# Tuning a minibinder against a 5'-deoxynucleotidase

The target was a 5'-deoxynucleotidase from the TACK group.

Target sequence: MRLVDAIQALKNISRTGWMQHGLRIAESVAEHSFESALLALELASAAGMNAERAAALALVHDVPEAIMGDMPKWSSERVRRIDEEAMGEIKSDKIGELFREFEEGRSNEAKIARLCDLLATNIQARRYMKQGYDMTEIEEKTRREIAEMLEDDVFRPIRGRVLELMQV

Starting binder sequence: QLARELLELYKEAYTYTIDRYRYNVRRRRRRSGGSSSSSSDPNFITEEELKRYLKRRFRQEYRRFFENPEELEEFFRRQ

Nothing here was measured: all structures and binding effects are computational predictions.

## The binder's loop and flanking helices

The first mutant changed Ile45 to Met in the binder's loop. Ile45 lay against target Gly22, Leu23 and Arg24 and shared a backbone hydrogen bond with Gly22. The predicted verdict was inconsequential, so the starting design remained the reference, the best design so far. Methionine kept those contacts and also reached target Met19, suggesting that either hydrophobic side chain could fill this spot.

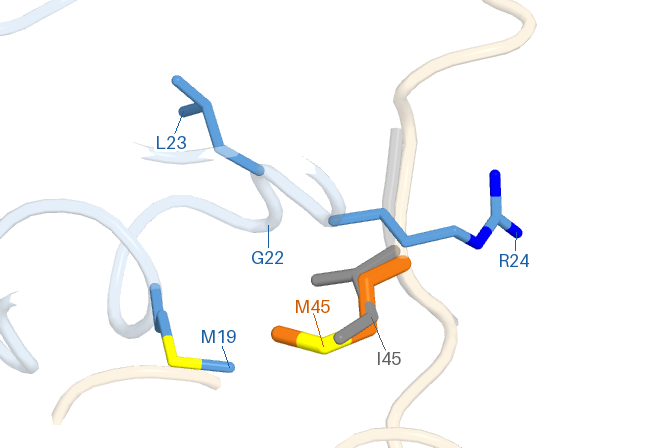
Ile45 to Met, with the old side chain in gray, the new one in orange, and target Met19, Gly22, Leu23 and Arg24 in blue. Dashes in these pictures mark polar contacts in a single prediction; only those that persist from model to model count as bonds in the text.

Next came Asn24 to Thr in binder helix 1, where asparagine hydrogen-bonded to target His21 and the backbone of Gln20. The mutation didn't change predicted binding. Threonine lost the bond to His21 but still rested against it and kept the bond to Gln20, which was apparently enough.

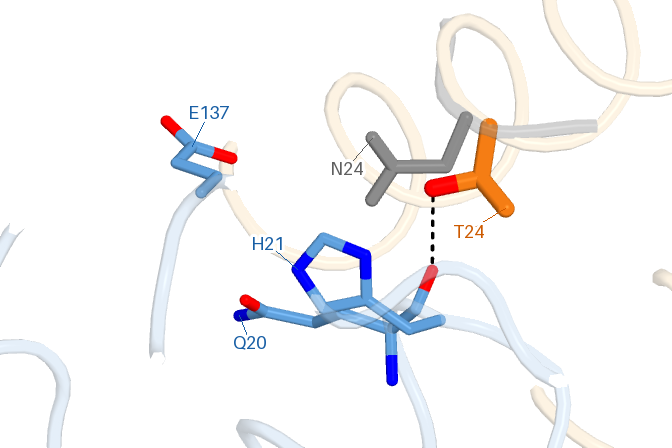
Asn24 to Thr, beside target Gln20, His21 and Glu137.

Glu61 to Lys reversed a charge in binder helix 3, at a residue touching target Met68. This mutant was no different from the reference in modelled binding. Lysine contacted target Ile67 and Met68 and hydrogen-bonded to the backbone of Ala66. The sign of the charge seemed to matter little here.

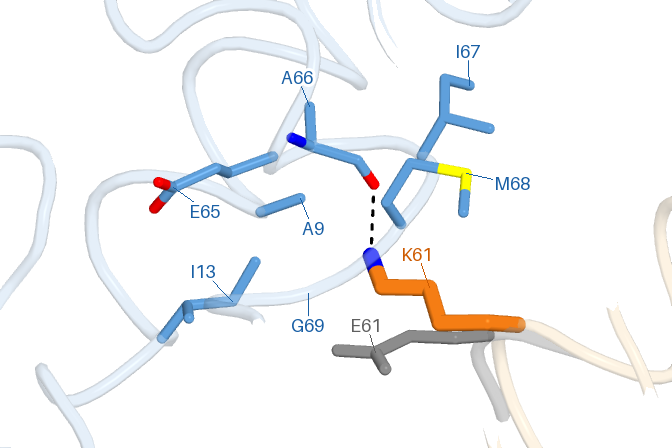
Glu61 to Lys, near target Ala66, Ile67 and Met68.

## Around target Asp134 and Arg24

Arg28 to Lys was paired with Glu49 to Ser. Binder Arg28 only grazed target Tyr133 and Asp134, while Glu49 formed a salt bridge with target Arg24. The predicted grip neither tightened nor loosened. Lysine hydrogen-bonded to target His21 and the backbone of Asp134, while serine made no lasting contact. Gain and loss may have cancelled, or both may have been small.

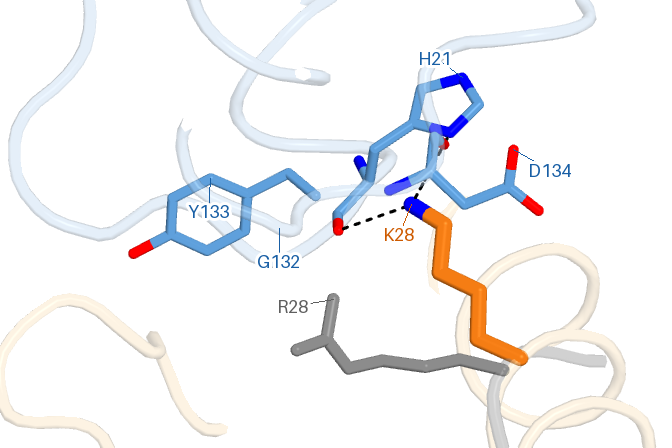
Arg28 to Lys, with target His21, Tyr133 and Asp134.

Arg28 to Lys appeared again, now with Asn43 to Glu. In the binder's loop, Asn43 hydrogen-bonded to the backbones of target Arg24 and Ile25. Computed against the reference, the outcome was flat. Glutamate gave up those bonds, while Lys28 again found the backbone of target Asp134. The asparagine's bonds therefore looked dispensable, at least in this pairing.

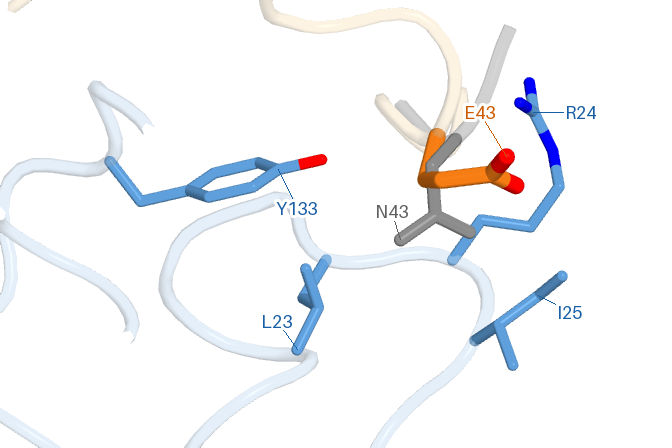
Asn43 to Glu, near target Arg24, Ile25 and Tyr133.

## The Met19 and Met71 patches of the target

Arg27 to Ser came with Tyr53 to His. Binder Arg27 just brushed target Asp134, whereas Tyr53 leaned on target Met19 and hydrogen-bonded to the backbone of Ser14. The pair was judged inconsequential for predicted binding. Serine had no stable contact, and histidine stayed against Met19. Binder Arg57 picked up a bond to the Ser14 backbone, perhaps covering for the tyrosine.

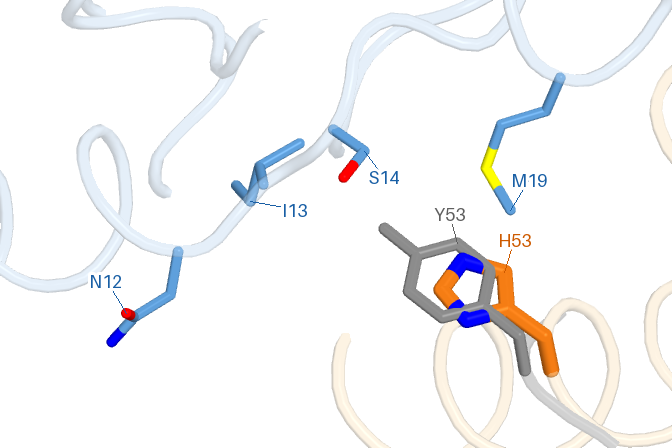
Tyr53 to His, beside target Ser14 and Met19.

Then came Glu49 to Asp with Tyr53 to Ser, altering the binder's salt bridge to target Arg24 and its ring against target Met19. This hurt predicted binding. Aspartate kept the bridge, but serine hardly reached Met19 and lost the bond to target Ser14, and binder Pro42 lost its bond to Arg24. Since histidine had been tolerated at position 53, losing the ring was a plausible cause, though neither mutation was tested alone.

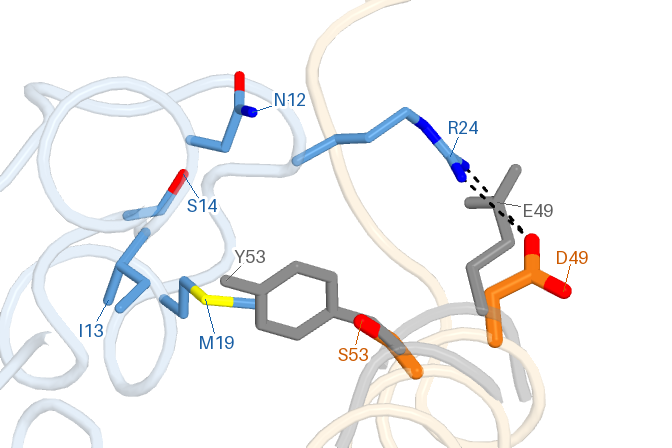
Tyr53 to Ser and Glu49 to Asp, with target Ser14, Met19 and Arg24.

Glu5 to Phe and Tyr10 to Ile both fell in binder helix 1. Glu5 formed a salt bridge with target Arg81, and Tyr10 touched target Met71 and bonded to the backbone of Met68. The mutant was predicted to bind about as well as the reference. Phenylalanine lay along target Arg78, Arg81 and Ile82, while isoleucine made no persistent contact. New packing may have offset the lost polar interactions.

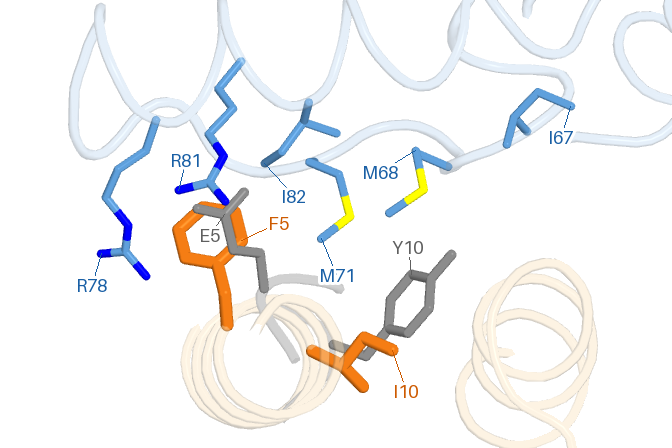
Glu5 to Phe and Tyr10 to Ile, with target Met68, Met71, Arg78, Arg81 and Ile82.

## In and around the binder's loop

Asp41 to Ser was combined with Leu50 to Ala. Binder Asp41 hydrogen-bonded to target Tyr133, and Leu50 sat against target Met19. The modelled grip loosened. Both shorter side chains only skimmed their former partners, so the cost could have come from the missing hydrogen bond, the reduced hydrophobic cover on Met19, or both.

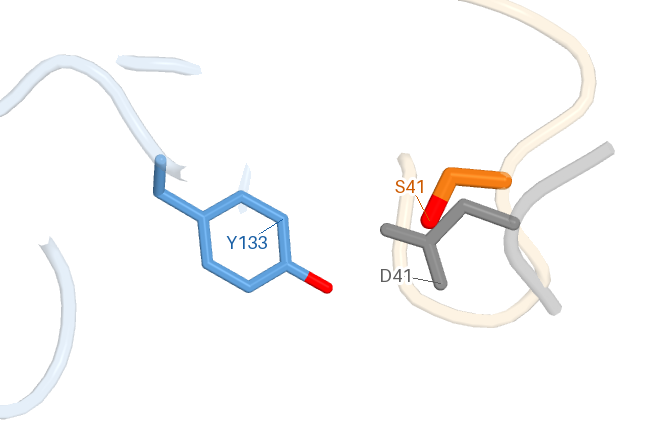
Asp41 to Ser, beside target Tyr133.

Ile45 to Glu changed the loop residue nestled against target Gly22, Leu23 and Arg24. Relative to the reference, the computed outcome was strongly negative. The mutant could not be placed reliably on the target, leaving no new contacts to interpret. With isoleucine and methionine both accepted, the likely problem was a charge in a partly buried site, where it would have to shed water.

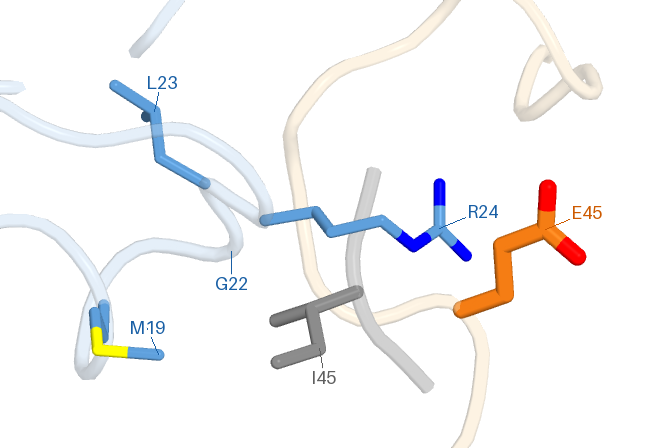
Ile45 to Glu, overlaid on the reference pose, with target Met19, Gly22, Leu23 and Arg24.

Arg28 to Leu replaced a binder side chain at the fringe of target Tyr133 and Asp134. The predicted effect was negligible, and the starting design was still the reference. Leucine only grazed Asp134, consistent with a position that contributed little.

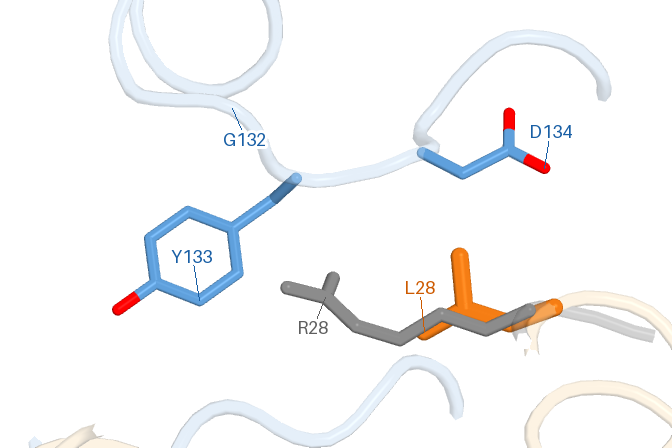
Arg28 to Leu, near target Gly132, Tyr133 and Asp134.

## Across the target's face, from Gln20 to Glu85

The next pair was Thr17 to Asn and Glu61 to Ser. Binder Thr17 rested on target Gln20, and Glu61 on target Met68. Together the mutations helped predicted binding, and both were carried into a new reference. Asparagine hydrogen-bonded to target Thr16 and Gln20, while serine stayed against Met68 and bonded to the backbone of Ile67. Well-placed hydrogen bonds from compact side chains probably helped, although the credit could not be divided.

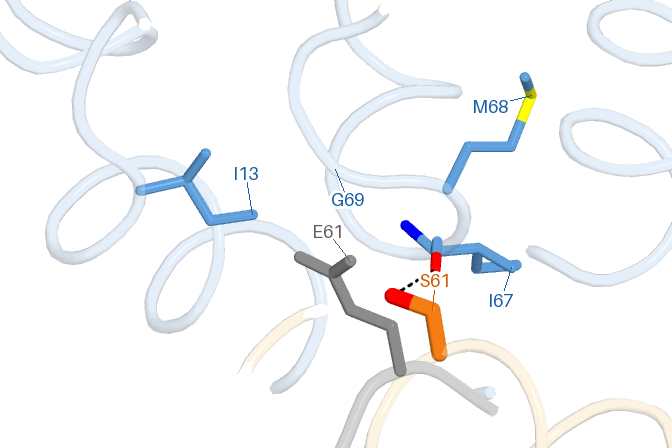
Glu61 to Ser, beside target Ile67, Met68 and Gly69.

On that background, Leu2 to Phe was joined by Asn43 to Lys. Binder Leu2 touched target Glu85, and Asn43 held the backbones of target Arg24 and Ile25. This mutant was predicted to be a stronger binder and became the reference, keeping both mutations. Phenylalanine covered target Glu85 and Ala86. Lysine switched partners, bonding to the backbone of target Gln131 and engaging Tyr133, which lost its bond to binder Asp41. The broader ring, the rearranged loop contacts or both could explain the gain.

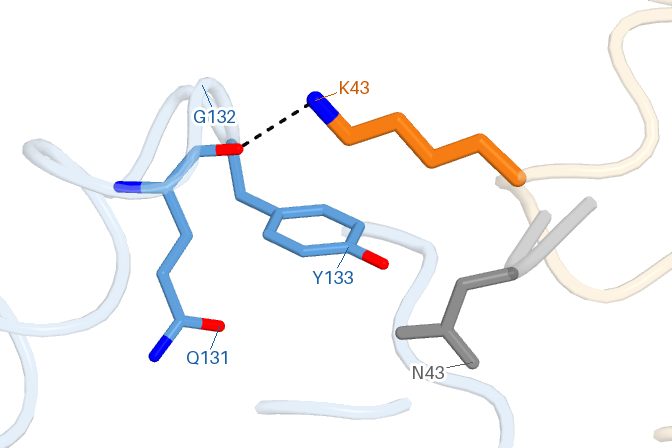
Asn43 to Lys, with the previous binder overlaid on the new pose, near target Gln131, Gly132 and Tyr133.

## Along binder helix 1

Glu12 to Asp was tested with Arg31 to Glu. Binder Glu12 lay on target Trp74 and formed a salt bridge with Arg78, while Arg31 paired with target Asp134. The expected grip was unchanged, and neither mutation was kept. Aspartate preserved both of its contacts, but Glu31 put a negative charge near Asp134. That pair may have been exposed enough for water to soften the repulsion.

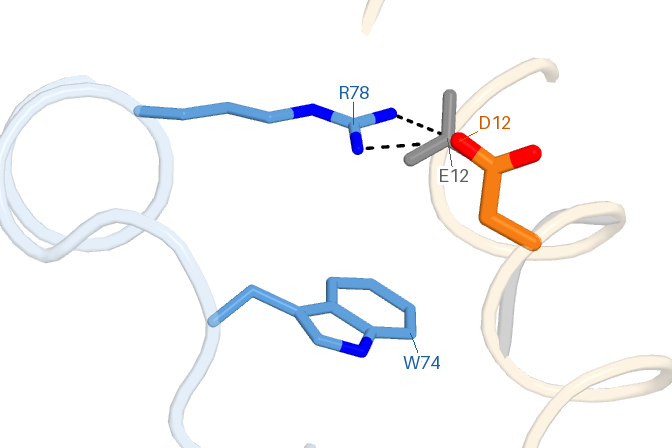
Glu12 to Asp, with target Trp74 and Arg78.

Tyr10 to Ser replaced a binder residue that by now touched target Met68 and Met71 and bonded to the backbone of Ile67. Computed against the reference, the outcome was positive, and Ser10 was carried forward. Serine itself scarcely met the target, but binder Phe2 gained contacts with target Ile67, Ile82 and Glu89. Removing bulk may have let the helix settle and seat that ring. The earlier neutral result with Ile10 did not conflict with this, since that mutant lacked Phe2 and also changed position 5.

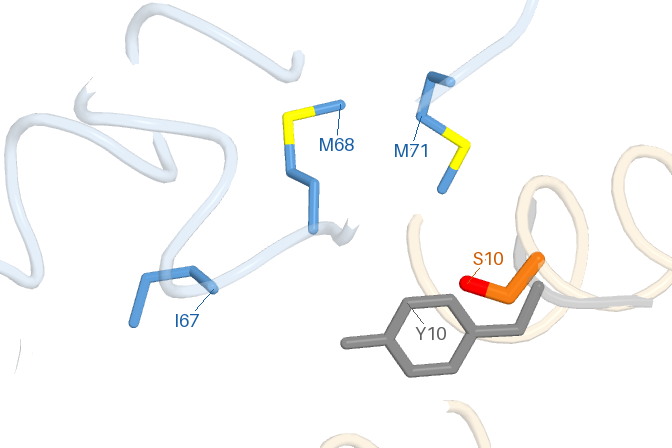
Tyr10 to Ser, near target Ile67, Met68 and Met71.

Phe2 to Lys came with Thr46 to Val. Binder Phe2 sat among target Ile67, Ile82, Glu85, Ala86 and Glu89, while Thr46 only brushed target Arg24. The predicted verdict was strongly detrimental, and the reference stood. Lysine retained only the Glu85 contact, and valine was as peripheral as threonine. Lost hydrophobic packing at position 2 was the likelier cause, with the nearby glutamates apparently offering lysine little compensation.

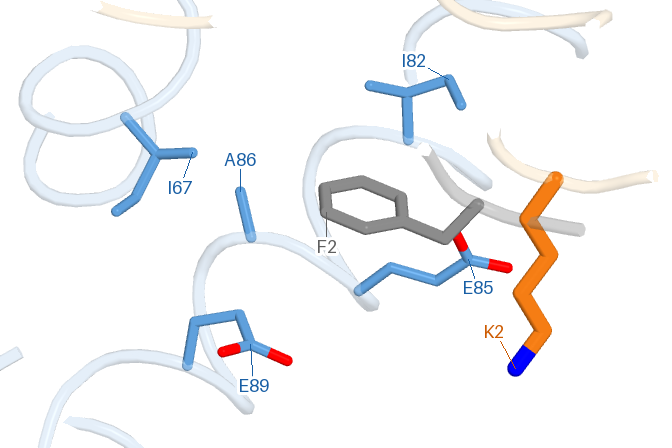
Phe2 to Lys, with target Ile67, Ile82, Glu85, Ala86 and Glu89.

Then there was Phe2 to Leu with Arg28 to Ile, changing the same ring and a binder arginine that now lightly touched target His21. This hurt predicted binding badly. Leucine reached only target Glu85, isoleucine met target Asp134, and binder Lys43 traded its bonds to target Gln131 and Gly132 for one to Arg24. Position 28 had tolerated lysine and leucine earlier, which pointed to the missing ring, though Ile28 and the loop's shift could have contributed.

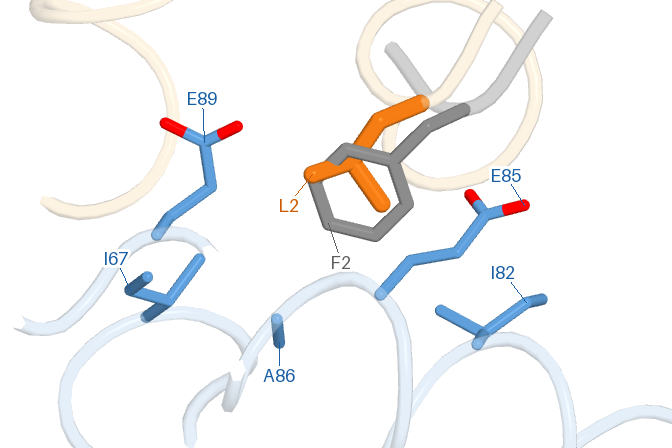
Phe2 to Leu, with target Ile67, Ile82, Glu85, Ala86 and Glu89.

## The whole interface

The best design combined Leu2 to Phe, Tyr10 to Ser, Thr17 to Asn, Asn43 to Lys and Glu61 to Ser. Its predicted binding was far better than the starting design's, and its interface was modelled with confidence.

Final binder sequence: QFARELLELSKEAYTYNIDRYRYNVRRRRRRSGGSSSSSSDPKFITEEELKRYLKRRFRQSYRRFFENPEELEEFFRRQ

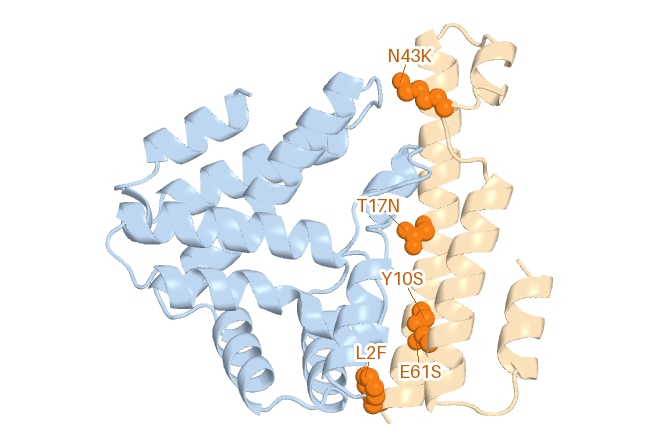
The final complex, with the target in pale blue, the binder in pale orange and the mutated side chains as orange spheres.

The predictions favored a binder with an aromatic ring at position 2, against target Ile67, Ile82 and Ala86, and a hydrophobic side chain at position 45, against target Gly22 to Arg24. A small residue at position 10 appeared to help the ring fit. Paired mutations also suggested keeping target Met19 covered, with leucine at binder position 50 and a ring at 53.

Around that packing, the favored design had compact hydrogen-bonding residues at positions 17 and 61, facing target Thr16 and Gln20 and the Ile67 backbone respectively, and lysine at 43 beside target Gln131 to Tyr133. None of these was tested alone. Binder positions 24, 27, 28, 31 and 49 each accepted a substitution with little predicted effect.

The predictions argued most directly against a negative charge at binder position 45. With less certainty about the cause, they also disfavored removing the ring at position 2, shrinking position 53 to serine, or trimming positions 41 and 50 together.